# A minibinder on the helix and sheet of a DUF4440 protein

## The starting interface

We began with a 67-residue helical minibinder resting against a DUF4440 domain-containing protein from Gammaproteobacteria. Every structure and every verdict on binding here came from computation, and none was checked by experiment.

The target sequence, possibly one domain of the protein: MTDLLQHLRTLEAELHHPGVACSGERLAQLLHPQFHEVGRSGRRYDRDTVIAHLAQARGPTALAAQDYVLQALGPDCALLCYQSLHREGDGTQTALRASIWRRTPQGWQLFYHQGTAVPR

The starting binder: PSMSAEELKEEARRLLKFVRAEPRLSDSQKRVIERIIAEILRSKDVEEIRKKVRRVYDLIELALNDY

The two are predicted to dock like this:
């Protein structure tokens, strides 16, 4: 596993599991100014909405992540793919996740995220 | 398709009641959404109101269904 894979996996996990808190200031550092995401439903969310949502997330989420794979798309661009799992009722819902991270003068920033629900 | 400012404020008031009663939202999630609703209710700018109502809907959807 490359040092970059470990680094981006850590940053991705910070967004999923803010622990004590992921401040709005930290989120603004991690999310690219042009960031947006597509949720499992196909709904699009802009950067400000995602920051507002993540800034008040506290404690563990029902979402766990595994099977990370990284592809460098250039010296300053990487695609991070993984599986997420979350509990819903008596079952586990799986989604395939894709994140595009870009290296900028401010560090690596999440440029795009997409979740795709996996049928049971 | 377009709602008036007063229609959007009535929608925000309905969303406020929903948010206050929803146990799946954390106290901090409720607080952020309530702050945005207060901004909606005091605004005179239809475009600001429209954007913020959409943002309230998006925040609820992210919290409950689309994480």
């Amino acid at each position: 596993m490359t040092d970059l894979l470990q680094h981006l996996r850590t940053l991705e996990a910070e967004l999923h599991h803010p622990g004590v808190a992921c401040s709005g200031e930290r989120l603004a550092q991690l999310l690219h100014p042009q960031f947006h995401e597509v949720g499992r439903s196909g709904r699009r969310y802009d950067r400000d909405t995602v920051i507002a949502h993540l800034a008040q997330a506290r404690g563990p989420t029902a979402l766990a992540a595994q099977d990370y794979v990284l592809q460098a798309l250039g010296p300053d661009c990487a695609l991070l793919c993984y599986q997420s799992l979350h509990r819903e009722g008596d079952g586990t819902q799986t989604a395939l996740r894709a994140s595009i991270w870009r290296r900028t003068p401010q560090g690596w920033q999440l440029f795009y995220h997409q979740g795709t629900a996996v049928p049971r | 398709p377009s709602m008036s400012a007063e229609e959007l404020k009535e929608e925000a008031r309905r969303l406020l009641k929903f948010v206050r009663a929803e146990p799946r939202l954390s106290d901090s999630q409720k607080r952020v959404i309530e702050r945005i609703i207060a901004e909606i209710l005091r605004s005179k700018d239809v475009e600001e109101i429209r954007k913020k109502v959409r943002r309230v809907y998006d925040l609820i959807e992210l919290a409950l269904n689309d994480y």

The binder's second helix leaned on the target's Gln56. Its third helix lay across the target's helical residues Thr49, Ala52 and His53 and the strand residues Arg43 and Tyr45. Its tail reached the target's loop at Arg40 and Ser41.

A script chose the mutations, applying them to the best design so far, which I'll call the baseline. Mutated residues always belong to the binder, and the partners they touch belong to the target.

## Helix 3 and the tail

The first design changed Asp58 to Glu. The aspartate, on helix 3, formed a salt bridge with Arg43 and packed against Tyr45. Under this mutation, predicted binding was worse. Glutamate kept Tyr45 but hydrogen-bonded to Thr49 in place of the bridge, and the binder's Glu61 also left Arg43. The extra methylene may have fitted this spot poorly.

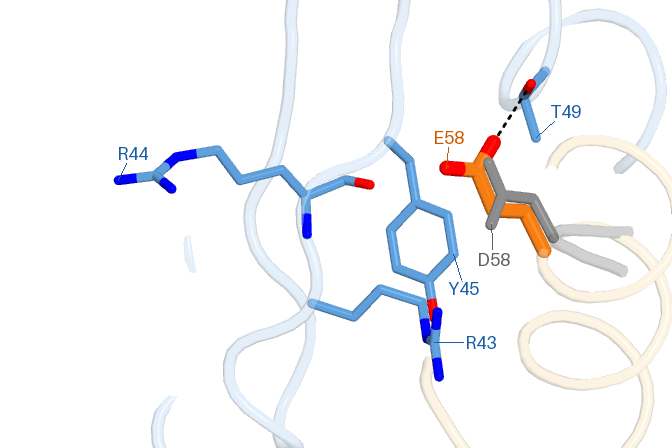
Asp58 to Glu near the target's Arg43, Tyr45 and Thr49, with the old side chain gray, the new one orange and target residues blue. Throughout, dashed lines are the polar contacts of just the one model drawn; some don't hold up in repeat predictions, and the text doesn't count them.

At the tip of the tail came Tyr67 to Ser. Tyrosine lay against His86, while its backbone hydrogen-bonded to Arg40 and Arg97. Per the model, the mutation probably boosted affinity, and it entered the baseline. Serine showed only the Arg40 bond at this stage, so the contacts didn't explain the gain. Perhaps a small residue sat more easily there.

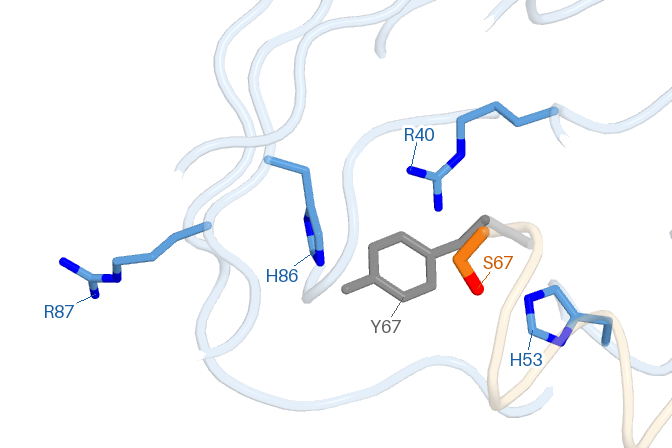
Tyr67 to Ser among the target's Arg40, His53 and His86.

## Helix 2 against the target's helix

On helix 2, Val32 to Tyr replaced a short side chain that touched only Gln56. The predicted interaction gained strength over the baseline, so Tyr32 was carried forward. The ring reached Ala52 as well as Gln56, and covering more of that helix apparently outweighed the loss of a hydrogen bond from the binder's Ser28 to the Gln56 backbone.

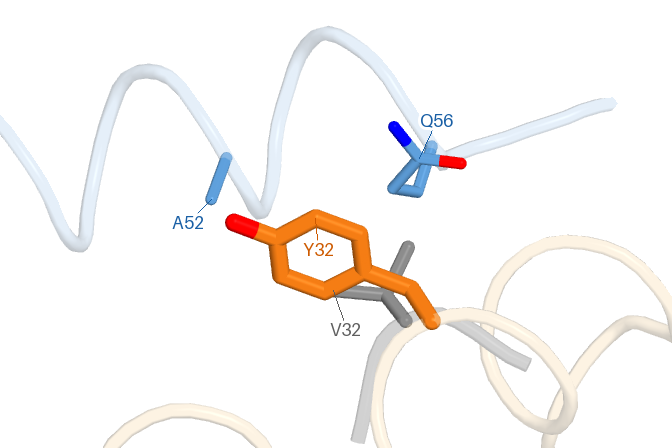
Val32 to Tyr beside the target's Ala52 and Gln56.

One turn away was Ser28 to Pro. The serine still made a hydrogen bond with Gln56, though no longer to its backbone. With proline, modelled binding was essentially unaffected, and the baseline stayed. Proline packed against Gln56 and Arg58, which may have made up for the missing hydroxyl.

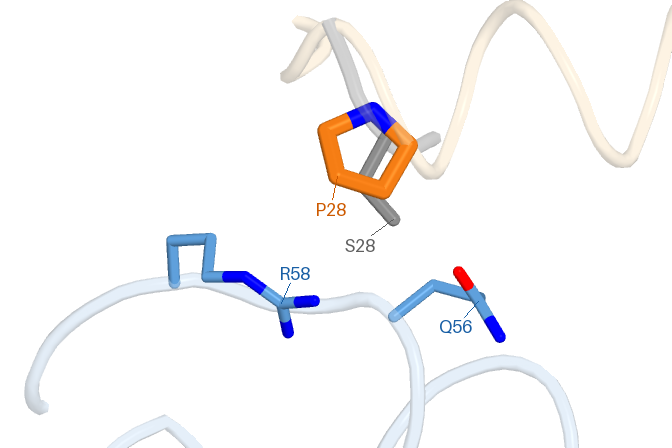
Ser28 to Pro next to the target's Gln56 and Arg58.

## Across the helices and the tail

Another design paired Arg55 to Asp with Asn65 to Tyr, both on helix 3. Arg55 made a salt bridge with Asp46 and both packed and hydrogen-bonded with Thr49, while the backbone of Asn65 bonded to Arg40. The model suggested a steep fall in affinity and could not place the binder reliably. An acid facing Asp46 could have been repelled, or the tyrosine could have crowded the loop, but the two effects couldn't be separated.

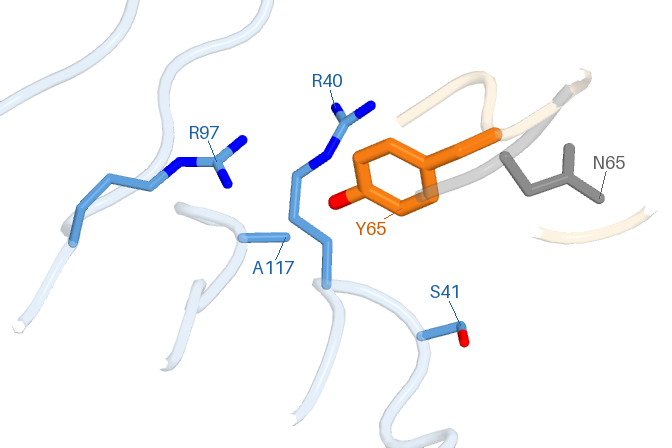
Asn65 to Tyr, laid onto the earlier design's pose, near the target's Arg40, Ser41 and Arg97.

Gln29 to Met then came with Asp66 to Asn. Gln29, on helix 2, rested on Gln56. Asp66, in the tail, packed against Gly39, Ser41 and Tyr45, and hydrogen-bonded to the backbones of Arg40 and Ser41 and the side chains of Ser41 and Tyr45. This variant's computed interaction was far weaker than the baseline's.

Methionine added contact with His53, but Asn66 only grazed the target. The binder's Ser67 also lost its bonds to Arg40 and to His53, the latter a partner it had acquired in the baseline. I suspected the missing carboxylate, whose two oxygens can both accept hydrogen bonds, although the pair didn't isolate it.

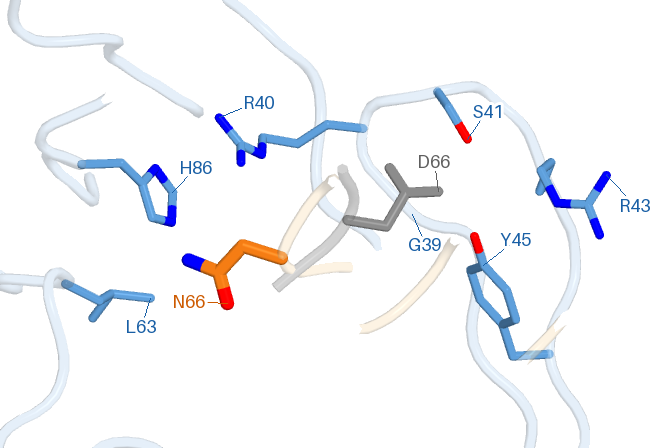
Asp66 to Asn by the target's Gly39, Arg40, Ser41 and Tyr45.

Back on helix 2, Ser28 to Glu and Tyr32 to Ser replaced the hydrogen-bond partner of Gln56 and the ring over Ala52 and Gln56. Under these mutations, predicted binding was worse. Glu28 hardly reached Gln56 or Arg58, and Ser32 kept only Gln56. Uncovering Ala52 was one plausible cost.

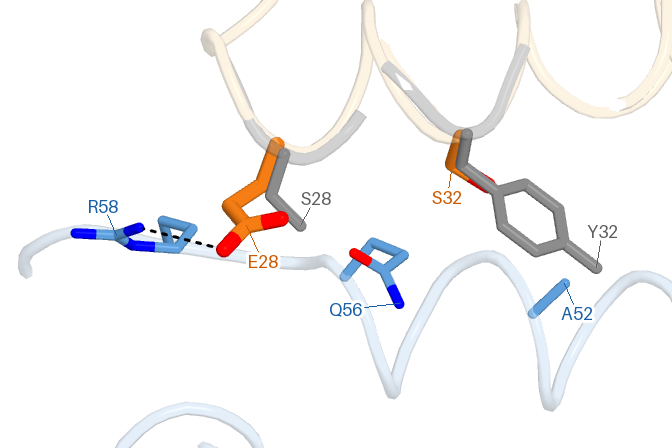
Ser28 to Glu and Tyr32 to Ser facing the target's Ala52, Gln56 and Arg58.

Ser28 to Glu appeared again, now with Tyr57 to Trp. The serine bonded to Gln56, while the tyrosine, on helix 3, just brushed Arg43. Per the model, the pair probably did little to affinity, and neither was kept. Glu28 now packed on Gln56 and Arg58 and formed a salt bridge with the latter, while Trp57 stayed peripheral. That pointed toward Ser32 as the previous design's problem, without proving it.

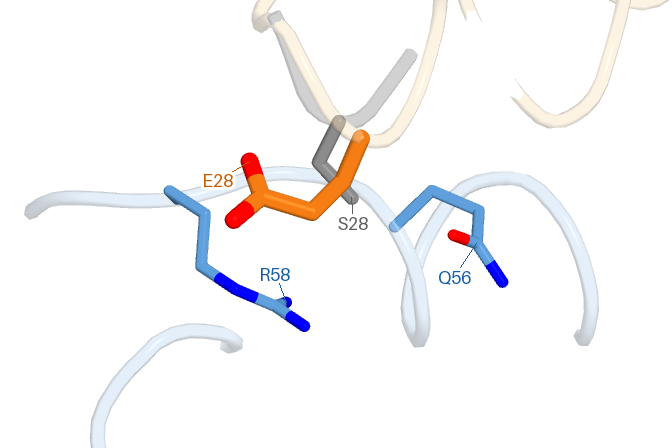
Ser28 to Glu alongside the target's Gln56 and Arg58.

## Around the target's Tyr45 and Ala52

Asp58 to Asn removed the charge from the residue that bridged to Arg43 and lay on Tyr45. The predicted interaction kept roughly the baseline's strength, and aspartate stayed. Asparagine made only faint contact with Tyr45 and Thr49. So the salt bridge seemed dispensable, and given the glutamate result, length may have mattered more than charge.

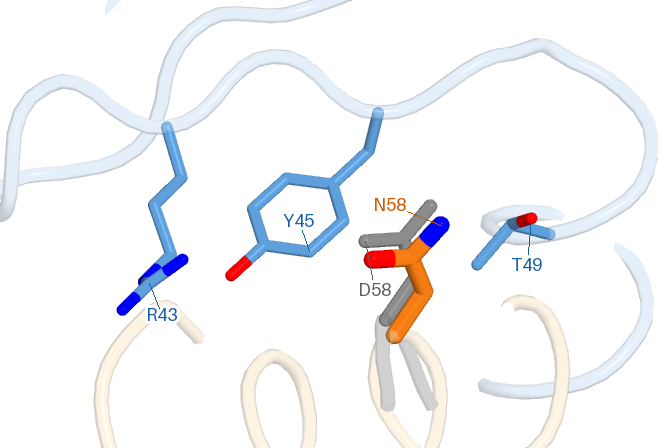
Asp58 to Asn near the target's Arg43, Tyr45 and Thr49.

Next door, Leu59 to Trp changed a side chain nestled among Thr49, Ala52 and His53. With tryptophan, modelled binding was much worse. The indole kept Ala52 and His53 but lost Thr49, and the binder's Ser28 lost its bond to Gln56. The ring was probably too bulky to sit where leucine had.

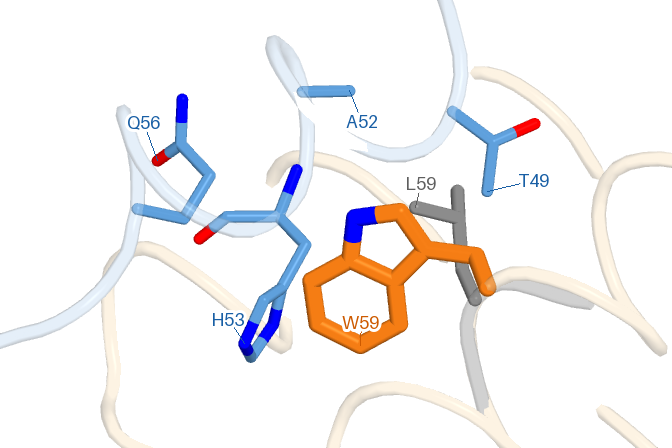
Leu59 to Trp against the target's Thr49, Ala52 and His53.

Asp66 to Leu put a hydrocarbon in place of the carboxylate that bonded to Arg40, Ser41 and Tyr45. The model indicated a sharp drop in affinity. Leucine scarcely touched Ser41, the binder's Leu62 lost its packing on Val50, and Ser67 let go of His53 and Arg97. This time position 66 changed alone, which supported the idea that its hydrogen bonds anchored the tail.

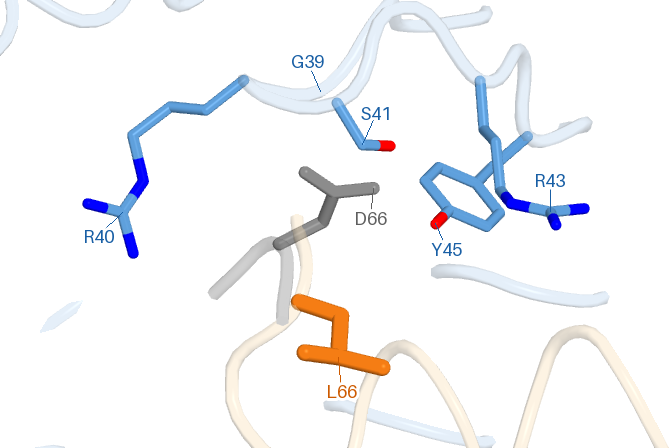
Asp66 to Leu at the target's Gly39, Arg40, Ser41 and Tyr45.

Tyr57 to Met revisited the residue that skimmed Arg43. The variant's computed interaction held about level, and the baseline stood. Methionine was just as distant from the target, so presumably there was little contact to gain or lose.

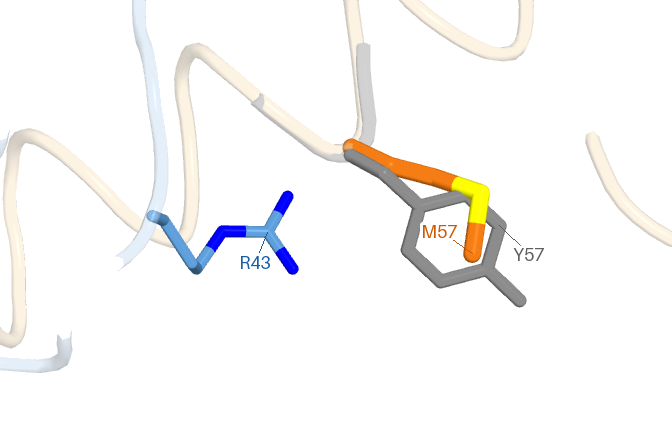
Tyr57 to Met near the target's Arg43.

Tyr32 to Met exchanged the ring over Ala52 and Gln56 for a flexible chain. Under this mutation, predicted binding was about the same, and tyrosine remained. Methionine covered both partners, suggesting that reach counted for more than aromaticity.

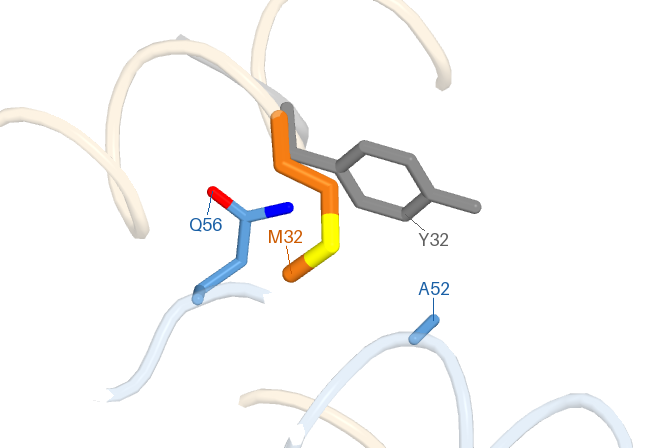
Tyr32 to Met over the target's Ala52 and Gln56.

Asp58 to Ala was combined with Asn65 to Ser. The aspartate engaged Arg43 and Tyr45, and the asparagine's backbone bonded to Arg40. Per the model, the pair probably lowered affinity. Ala58 retained only Tyr45, while Ser65 preserved the backbone bond. Since asparagine had been tolerated at 58, the lost bridge alone was an unlikely cause. Alanine may have been too small, or Ser65 may have carried its own cost.

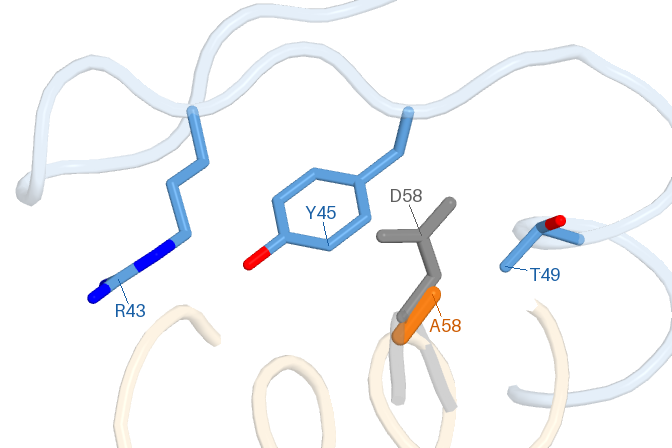
Asp58 to Ala beside the target's Arg43, Tyr45 and Thr49.

Leu59 to Arg and Leu62 to Phe altered two leucines on helix 3. The first touched Thr49, Ala52 and His53, and the second Tyr45, Val50 and His53. The predicted interaction lost a great deal of strength against the baseline. Arg59 held only Ala52. Phe62 kept the leucine's partners and added Glu37, but the binder's Ser67 lost its bonds to Arg40 and His53. Either larger side chain could have disturbed a snug fit.

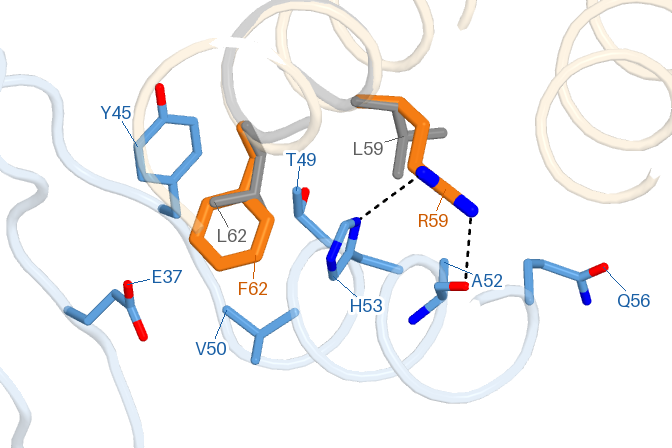
Leu59 to Arg and Leu62 to Phe among the target's Glu37, Tyr45, Val50, Ala52 and His53.

## The edges of the interface

Ser26 to Gln came together with Tyr57 to Glu. Ser26, in the loop before helix 2, hydrogen-bonded to the backbone of Gln56, and Tyr57 lay at the fringe of Arg43. Under the pair, modelled binding was better, and both joined the baseline.

Gln26 packed against the target's Ala57 and Arg58 and bonded to the Arg58 backbone, while the binder's Ser28 returned to the Gln56 backbone. Glu57 remained marginal. Glutamine's longer reach was the more visible explanation, though a negative charge near Arg43 might also have helped.

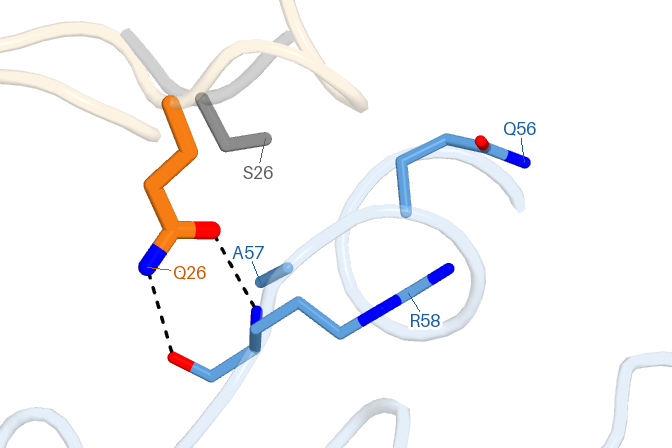
Ser26 to Gln along the target's Gln56, Ala57 and Arg58.

Ser28 to His replaced the serine now bonded to the Gln56 backbone. The model suggested that this reduced affinity. Histidine packed on Arg58 but left Gln56. Proline and glutamate had both kept Gln56 in the designs that held level, so losing that contact altogether may have been the cost.

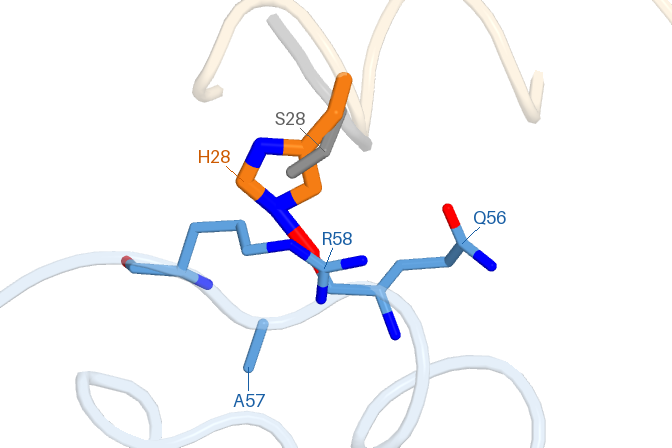
Ser28 to His by the target's Gln56, Ala57 and Arg58.

Gln29 to Arg lengthened a residue that rested on Gln56. The computed interaction kept about the baseline's strength, so glutamine stayed. Arginine hydrogen-bonded to the backbone and side chain of His53 and packed on His53, Gln56 and Ala57. These contacts brought no clear gain, perhaps because ordering and desolvating an arginine has a price.

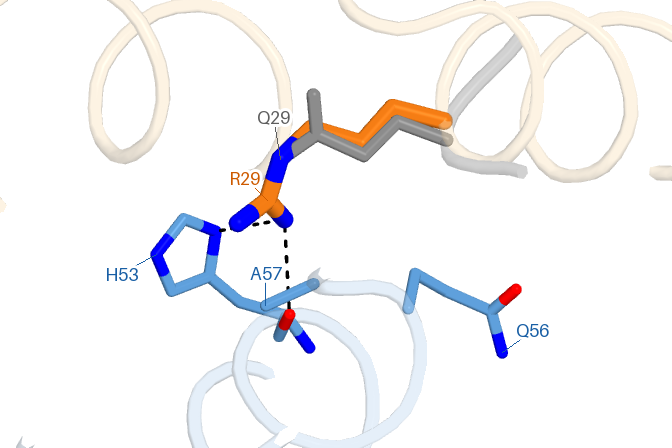
Gln29 to Arg across the target's His53, Gln56 and Ala57.

In the tail, Ser67 to Arg changed a residue that hydrogen-bonded to His53 and, through its backbone, to Arg40 and Arg97. With arginine, predicted binding was worse. It kept the Arg40 bond but merely packed on His53, and it brought positive charge close to Arg97. Repulsion probably contributed, and so might bulk, since tyrosine had also trailed serine.

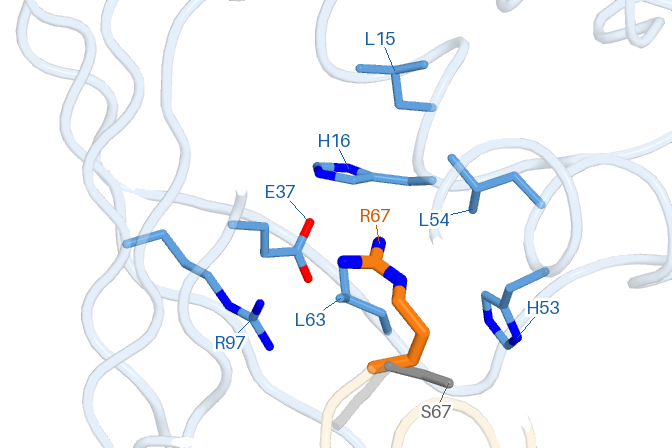
Ser67 to Arg among the target's Glu37, His53 and Arg97.

## What the target wanted

The best design overall carried Ser26 to Gln, Val32 to Tyr, Tyr57 to Glu and Tyr67 to Ser. It was predicted to bind far better than the starting design, with a confidently modelled interface.

Its sequence: PSMSAEELKEEARRLLKFVRAEPRLQDSQKRYIERIIAEILRSKDVEEIRKKVRRVEDLIELALNDS

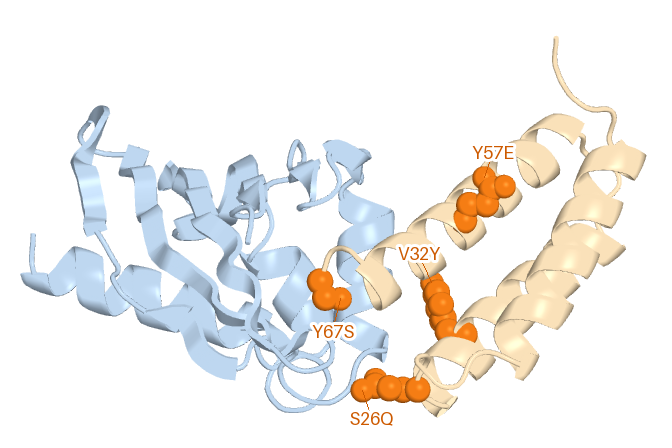
The final complex, with the target pale blue, the binder pale orange and side chains that differ from the start as orange spheres.

The predictions favored a tail anchored by Asp66, bonded to the target's Arg40, Ser41 and Tyr45, and ending in a small polar residue at 67. On the binder's helix 3, they favored Leu59 against the target's helix and a short Asp or Asn at 58. Leu62 and Arg55 also contacted the target, but were changed only in pairs, so the case for keeping them was less direct.

On helix 2, they favored a side chain at 32 long enough to cover the target's Ala52 and Gln56, such as Tyr or Met. Gln26, together with Glu57, extended the interface along the target's loop. The binder's positions 29 and 57 allowed some variety, as did 28, where histidine was the clear exception.

What the predictions argued against was losing the carboxylate at 66, adding bulk at 59, lengthening the acid at 58, and placing a large or positive side chain at 67, beside the target's Arg97.